Q: The target is a Xaa-Pro dipeptidyl-peptidase-like domain-containing protein from Gammaproteobacteria.

Target sequence: MTFPFAKEQALLIPGPCGHLEVMIHAADDGGVFAARQAVAIICHPHPLHGGTMDNKVVTTLMRVYRDLGVHAVRFNFRGVGKSEGDFDNAIGEQEDLLAVVAWVNQQFPSAPLLLAGFSFGSSVAAQISYQVPKLQHLTLIAPPVERYPYARDGRFGCPVCVVQGDVDERVIAEGVYQWVGALQGMVELVRYPQAGHFFHGYLTALKVDLSMVIERQWVSIV

Starting minibinder: GLRVKMEPDDDPEMRVSVVVEPDGTLKASVRSPAREFELTVDDDLAVLERFLRSHGVRGVSASR

This is the structural model for those sequences.
């Protein structure tokens, strides 16, 4: 194993407004993608709605990547937890994600990258995806597509998984479905007819279903 | 054109559809009572086959 951190390790890294709080998790050596030596970066939901890197959707995403054999990075946006700065309405938060990407590239220069985000965090992940040339997969959970820009010219540069609950109390699900239906490229939508915005009662299903989707979407011949 | 062969689905609660859009885009869905998976892909038969097989759709074969 060439992983230079503890199995789970908290760090402060340089960010655009001072330090950013990061938690890095070692991939499971038995995961199907362990040989790829990849790193996933996960963006948390809106801070004013209790969003931190410890959000249960975020930690579920971490477990998905870890168990698939992908190293997982959770981090706090500016002004959250130990991260310095102040909330900047998805503008400065894009620079925060870029700083985390830069740090990951420094630690793992050859690693393929995956990005994910929940709610607010999905908008940051989606917008930054176009600036990450090693990006191989994007997961967008409960994306507020009527509030933030997402795809350029109806397409992302990599396979995309979108997850949405039909009874989401924060995001208009029908708007997500219409938006996904217009996307081009390789896109998969997972719908839960009875799930709300926070996926209460659905986190176990989410872990299983995302693992299956990512596994089939990220098949490449090396 | 595109041909997709599948054996009849033995699971009465699972519904499967495959559609070829006029521009060649492949769309597929697998629906069960608890969730639905919907795929869109640009003319990639291997991706379509993996999607269907991963959901237990039997006898899947896609060819041009």
């Amino acid at each position: 194993m060439t992983f230079p951190f503890a199995k789970e390790q908290a760090l402060l890294i340089p960010g655009p407004c001072g330090h950013l709080e990061v938690m890095i998790h070692a991939a499971d050596d038995g995961g199907v993608f362990a040989a790829r030596q990849a790193v996933a970066i996960i963006c948390h939901p809106h801070p004013l709605h209790g969003g931190t890197m410890d959000n249960k959707v975020v930690t579920t995403l971490m477990r998905v990547y870890r168990d698939l054999g992908v190293h997982a990075v959770r981090f706090n946006f500016r002004g959250v937890g130990k991260s310095e700065g102040d909330f900047d309405n998805a503008i400065g938060e894009q620079e925060d994600l870029l700083a985390v990407v830069a740090w990951v590239n420094q630690q793992f220069p050859s690693a393929p990258l995956l990005l994910a985000g929940f709610s607010f965090g999905s908008s940051v992940a989606a917008q930054i995806s176009y600036q990450v040339p090693k990006l191989q997969h994007l997961t967008l959970i409960a994306p507020p597509v009527e509030r933030y820009p997402y795809a350029r010219d109806g397409r992302f540069g990599c396979p995309v998984c979108v997850v949405q609950g039909d009874v989401d109390e924060r995001v208009i699900a029908e708007g997500v479905y219409q938006w996904v239906g217009a996307l081009q490229g390789m896109v998969e939508l997972v719908r839960y007819p009875q799930a709300g915005h926070f996926f209460h009662g659905y986190l176990t299903a989410l872990k299983v279903d995302l693992s299956m989707v990512i596994e089939r979407q990220w098949v490449s011949i090396v | 054109g595109l041909r997709v062969k599948m054996e009849p689905d033995d699971d009465p609660e699972m519904r499967v559809s495959v559609v070829v859009e006029p521009d060649g885009t492949l769309k597929a869905s697998v629906r069960s009572p608890a969730r639905e998976f919907e795929l869109t892909v640009d003319d990639d038969l291997a991706v379509l086959e993996r999607f269907l097989r991963s959901h237990g759709v039997r006898g899947v074969s896609a060819s041009r």

A: All structures and binding outcomes here are computed predictions rather than measurements.

Q: What does Ala34Phe/Glu38Met/Ser54Phe do to the binder?

A: Ala34, in a loop, grazes the target. Glu38, on strand 4, pairs backbones with target Leu189 and forms a salt bridge with Arg191, while helix residue Ser54 hydrogen-bonds to target Arg216. Predicted binding is essentially unchanged, so the start remains the baseline. Met38 keeps the pairing without the bridge, Phe34 meets target Tyr192, Tyr202 and Ala205, and Phe54 meets target Met212 and Arg216. Added packing may offset the lost polar contacts.

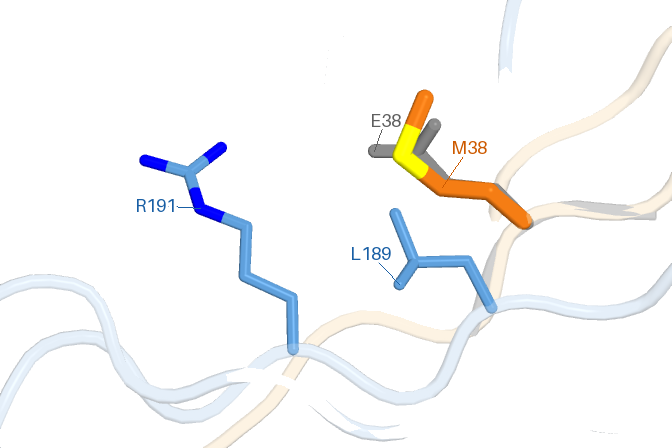
Glu38Met, with the old side chain gray, the new one orange, and target Leu189 and Arg191 blue. Each close-up shows one of several predicted models, with close polar atoms joined by dashes; some don't hold up in repeat predictions, and the text doesn't count them.

Q: What about Phe37Lys?

A: Phe37, on strand 4, nestles against target Val190, Asp209, Met212 and Val213. The mutation is predicted to weaken binding sharply. No reliable bound structure emerges, probably because a charged lysine suits this largely hydrophobic patch poorly.

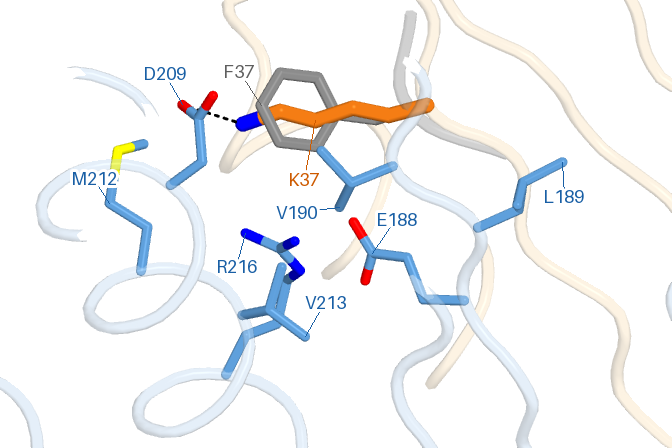
Phe37Lys with target Val190, Asp209, Met212 and Val213.

Q: And Phe37Tyr/Asp42Thr/Ser54Met?

A: Besides the ring at 37 and Ser54's hydrogen bond, this alters Asp42, which bridges to target Arg155 and bonds to the Gly185 backbone. The variant underperforms badly in silico and cannot be placed with confidence. A buried hydroxyl or the missing polar contacts could be responsible.

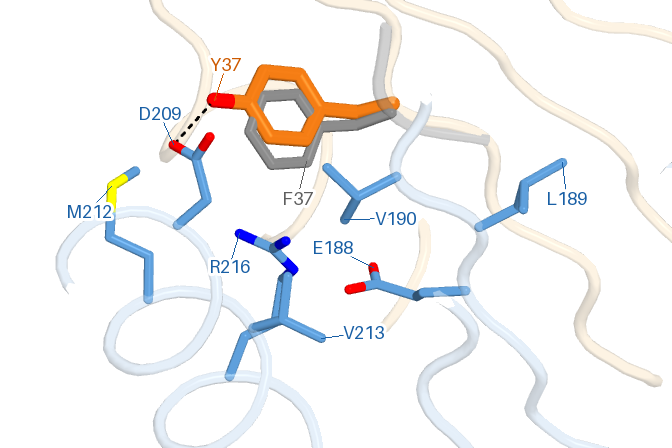
Phe37Tyr with target Val190, Asp209, Met212 and Val213.

Q: How does Ser54Glu fare alone?

A: It replaces the serine bonded to target Arg216, and the modelled interaction gets weaker. Glu54 forms a salt bridge with that arginine, while binder His55 stops resting on it. His55 also loses this contact in the first step without a net penalty, so the contacts leave the decline unexplained.

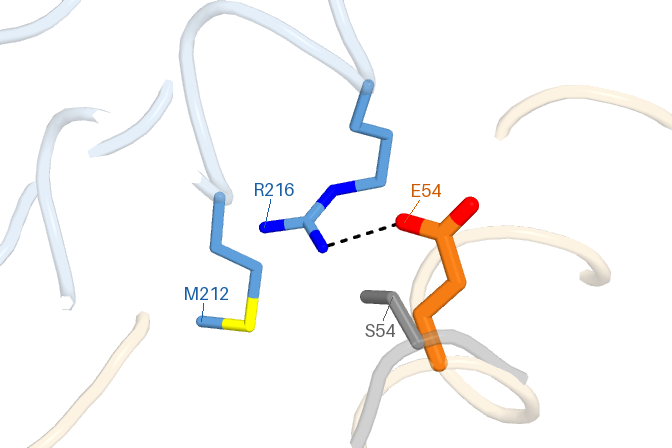
Ser54Glu beside target Met212 and Arg216.

Q: What happens with Arg35Val/Val47Phe/Ser54Tyr?

A: Arg35, on strand 4, lies against target Tyr192 and bridges to Asp209. In the helix, Val47 touches target Met186, and Ser54 bonds to target Arg216. Predicted binding is far weaker, with no dependable placement. Losing the charge pair or crowding the helix face with rings might explain it.

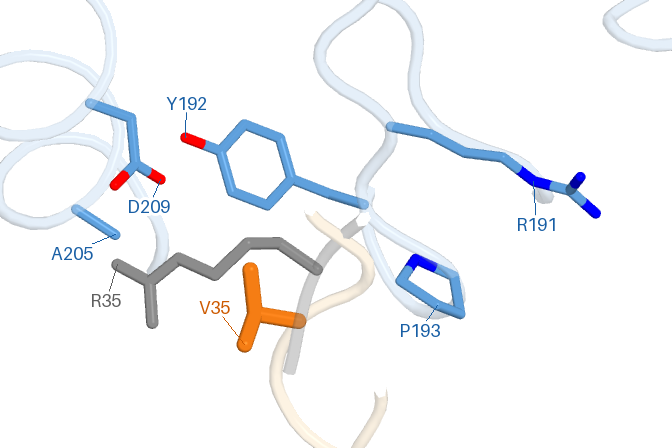
Arg35Val with target Tyr192, Ala205 and Asp209.

Q: And Glu38Trp/Leu39Arg/Val47Leu?

A: Glu38 engages target Leu189 and Arg191, Leu39 skims target Val187 and Glu188, and Val47 meets target Met186. The modelled interaction gets much weaker. Trp38 reaches target Val180 and Gly181, and Arg39 bridges to target Glu188 but sits near the positive Arg216. Leu47 has no lasting contact, and binder Thr40, Val41 and Asp42 lose their links to Val187, Met186 and Arg155. The larger side chains may pry that end of the strand away.

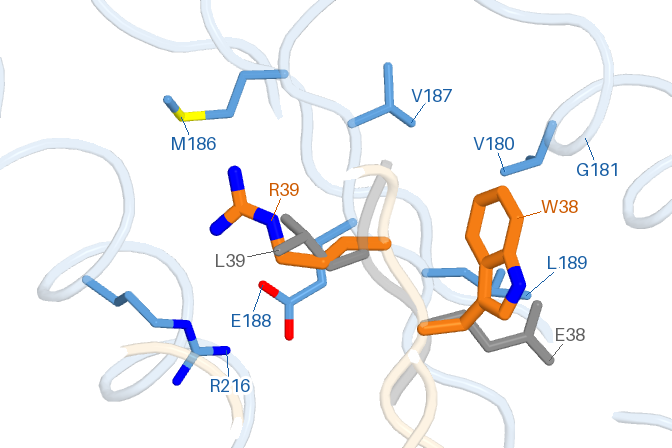
Glu38Trp/Leu39Arg with target Val180, Gly181, Glu188, Leu189 and Arg216.

Q: What does Phe51Lys do?

A: Phe51 extends from the helix onto target Glu188 and Arg216. Lysine underperforms by a wide margin in silico, leaving the binding mode uncertain. It probably cannot replace the ring's broad packing, and Arg216 may repel it.

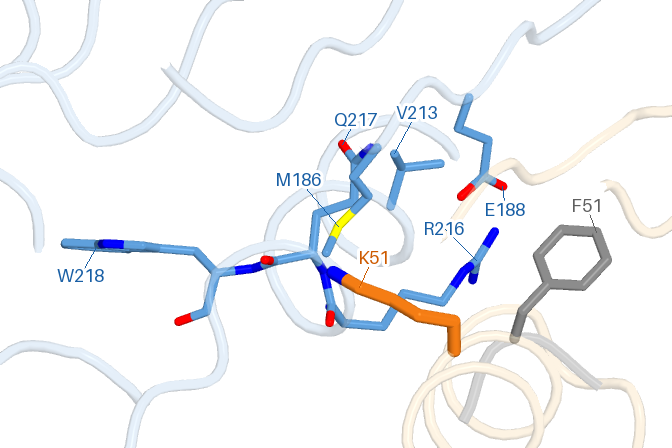
Phe51Lys, overlaid on the earlier design's pose, with target Met186, Glu188 and Arg216.

Q: How about Thr40Ser?

A: Thr40, on strand 4, pairs backbones with target Val187. The mutation is predicted to strengthen binding and joins the baseline. Ser40 keeps the pairing, binder Leu39 now settles on target Glu188, and binder His55 comes off Arg216. Removing a methyl group may let the strand sit more comfortably.

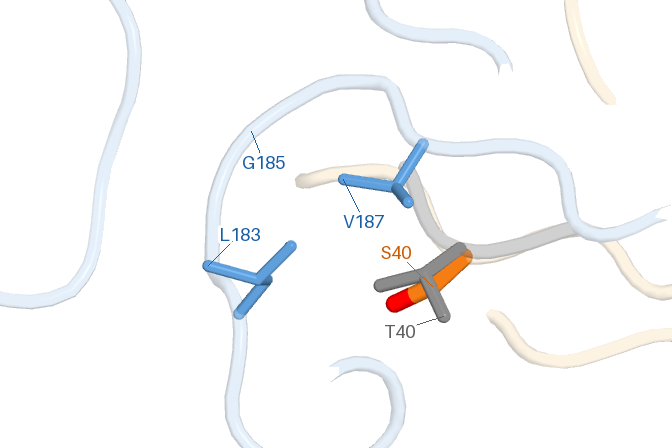
Thr40Ser near target Leu183, Gly185 and Val187.

Q: From that baseline, what does Met14Leu/His55Asp do?

A: Met14, in a loop, has no consistent target contact, while His55, in the helix, rests on target Met212. The modelled interaction becomes far weaker, and no trustworthy complex results. Aspartate may be costly near target Met212 and Glu188, though an effect of Leu14 cannot be excluded.

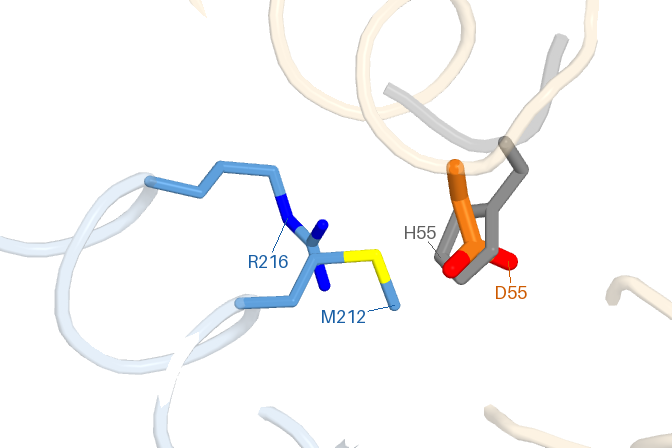
His55Asp, overlaid on the earlier design's pose, with target Met212 and Arg216.

Q: And Ala34Gln/Asp42Leu?

A: Ala34 brushes target Arg191, Tyr192 and Pro193, and Asp42 holds target Arg155 and Gly185. This pair is predicted to weaken binding greatly, and its placement is unresolved. The lost salt bridge is a plausible cause, although neither mutation is isolated.

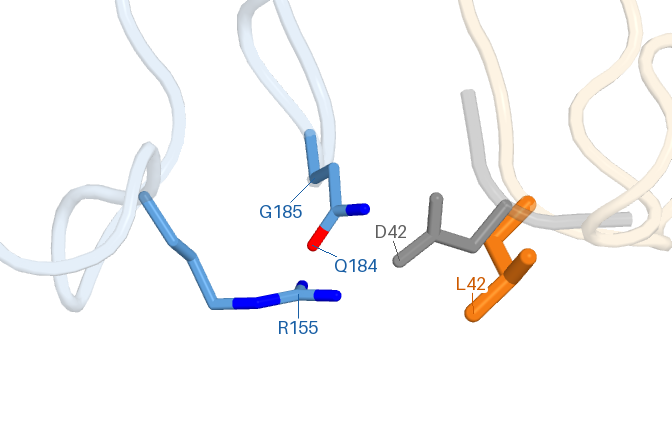
Asp42Leu, overlaid on the earlier design's pose, with target Arg155 and Gly185.

Q: What comes of Pro33Val?

A: This loop proline only just reaches target Pro193. Valine underperforms in silico. Its contact is equally faint, so the interface offers no explanation; proline may help shape the loop before strand 4.

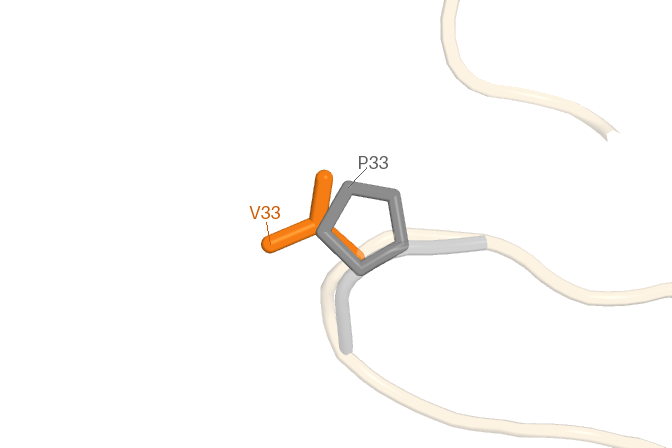
Pro33Val, with no target residue near enough to draw.

Q: What about Val19Arg/His55Ser?

A: Val19, on strand 2, makes no sustained target contact, and His55 leans on target Met212. The modelled interaction gets stronger, and both mutations enter the baseline. Ser55 hydrogen-bonds to target Arg216, while Arg19 stays off the interface. A small, neutral polar group may suit position 55, but the credit cannot be divided.

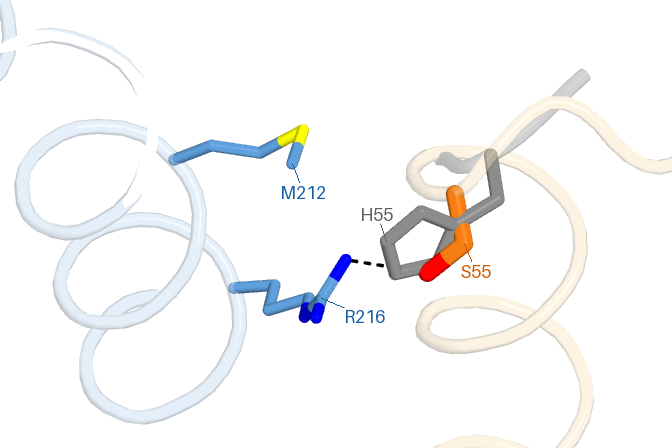
His55Ser beside target Met212 and Arg216.

Q: How does Arg50Ile/Phe51Met compare?

A: Arg50, in the helix, bonds to the backbone of target Arg216 and lies along that residue and Val219. Phe51 covers target Glu188 and Arg216. The variant heavily underperforms the baseline in silico. Ile50 merely grazes target Ser220, and Met51 turns to target Met186. Binder Phe37 loses Met212, Val47 loses Met186, and Ser54 trades its hydrogen bond for packing. Together, the original side chains probably seat the helix.

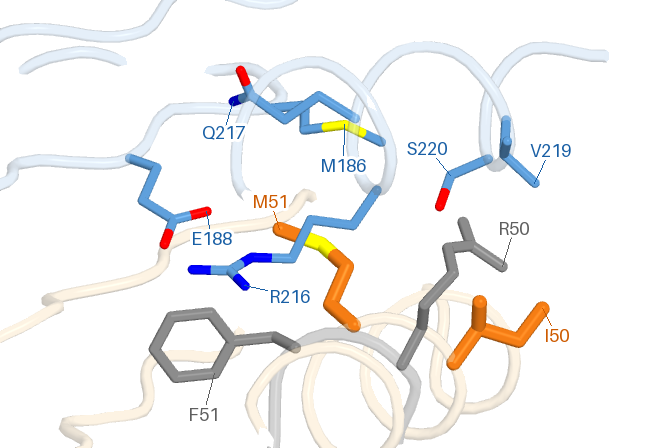
Arg50Ile/Phe51Met with target Met186, Glu188, Arg216, Val219 and Ser220.

Q: And Glu36Pro?

A: Glu36, on strand 4, shares a backbone hydrogen bond with target Arg191. Proline is predicted to weaken binding severely, giving no credible bound arrangement. It lacks an amide hydrogen and restricts the backbone, which likely disrupts strand pairing.

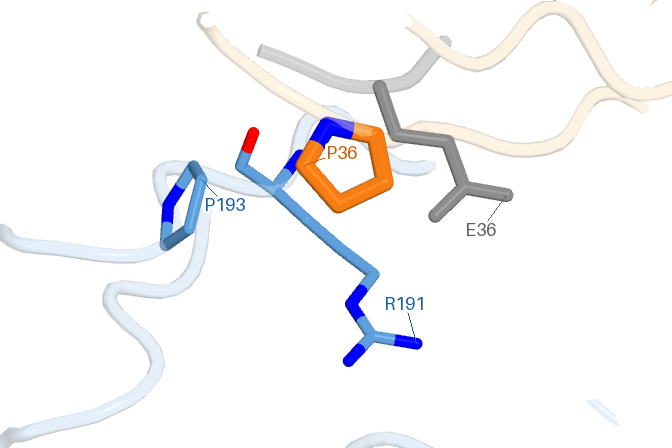
Glu36Pro, overlaid on the earlier design's pose, with target Arg191 and Pro193.

Q: What does Arg35Asn change?

A: Arg35 contacts target Tyr192 and pairs its charge with Asp209. The modelled interaction gets weaker. Asn35 retains both partners but offers Asp209 only a neutral hydrogen bond, suggesting that the positive charge matters.

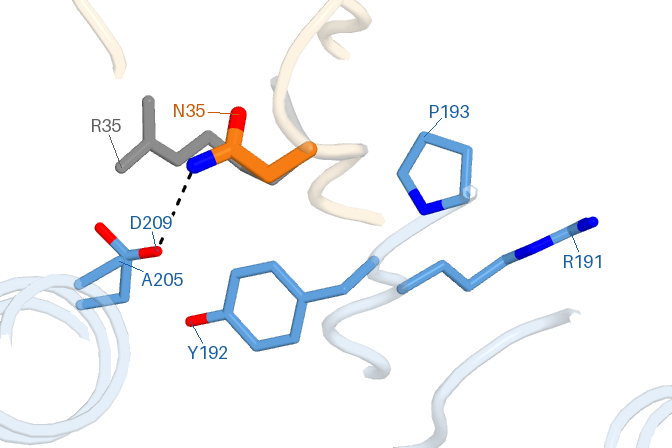
Arg35Asn with target Tyr192 and Asp209.

Q: What happens with Asp9Ser/Val20Glu/Glu38Val?

A: Asp9, in a loop, and Val20, on strand 2, lack regular target contacts. Glu38 lies on target Leu189 and bridges to Arg191. This combination outperforms in silico and becomes the baseline. Val38 keeps the backbone pairing and packing with Leu189, and binder Glu36 takes over the bridge to Arg191. Valine's preference for strands may help, though Ser9 and Glu20 could contribute from outside the interface.

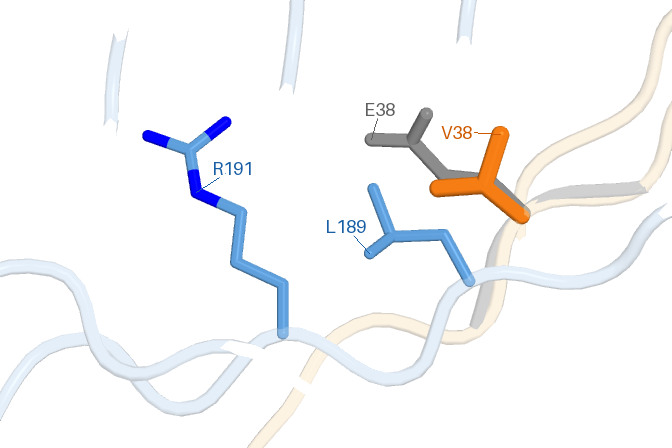
Glu38Val beside target Leu189 and Arg191.

Q: And Val38Leu/Ser40Met/Val41Thr?

A: These strand 4 residues meet target Leu189, Val187 and Met186, respectively. Predicted binding drops steeply. The binder shifts position, none of the new residues keeps a stable contact, and binder Arg50 leaves target Val219. Bulkier side chains at 38 and 40, or a more polar one at 41, may spoil the fit between strands.

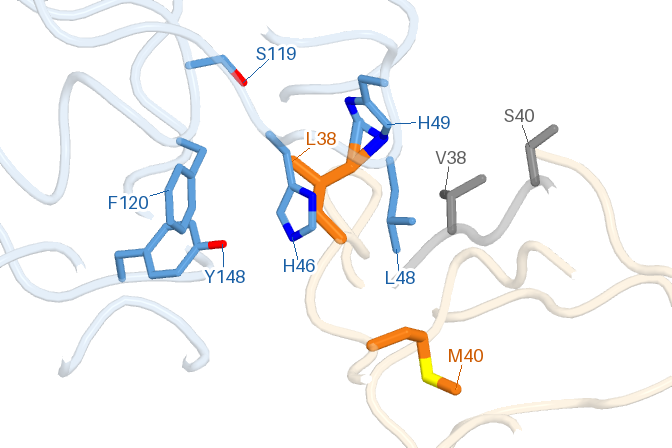
Val38Leu/Ser40Met, with the old binder overlaid on the new pose, near target His46, Leu48, His49, Phe120 and Tyr148.

Q: What about Arg31Ile?

A: Arg31, on strand 3, has no persistent target contact. The modelled interaction holds about level, so the baseline stays. Ile31 does not engage the target either, which probably explains the indifference.

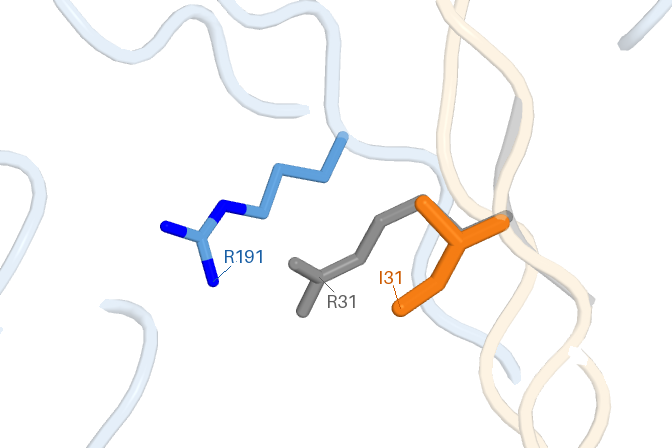
Arg31Ile with target Arg191.

Q: Which design is best overall?

A: The one carrying Asp9Ser/Val19Arg/Val20Glu/Glu38Val/Thr40Ser/His55Ser. It far outperforms the start in silico, and its interface is confidently predicted.

Final sequence: GLRVKMEPSDDPEMRVSVREEPDGTLKASVRSPAREFVLSVDDDLAVLERFLRSSGVRGVSASR

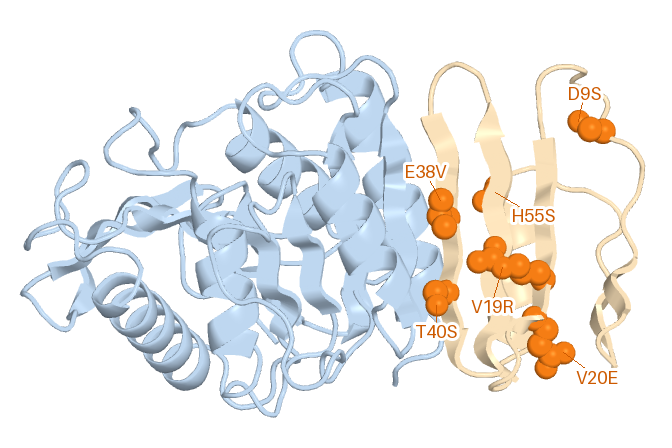
The final complex, with the target pale blue, the binder pale orange, and side chains that differ from the start as orange spheres.

Q: What does this target want from a binder?

A: The predictions favor a strand whose positions 36, 38 and 40 pair backbones with target Arg191, Leu189 and Val187. Compact side chains, valine at 38 and serine at 40, suit it, with Phe37 on the hydrophobic patch formed by target Val190, Met212 and Val213. Complementary charges flank this core: binder Arg35, Glu36 and Asp42 face target Asp209, Arg191 and Arg155.

On the binder's helix, they favor Val47 against target Met186, the long Arg50 and aromatic Phe51 against target Arg216, and small polar serines at 54 and 55 bonding to that arginine.

They disfavor lysine at 37 or 51, proline at 36, glutamate at 54, and losing Pro33 or the charge at 35. Crowding positions 38 to 40 or replacing Asp42 also looks risky, although that evidence comes only from combined mutations.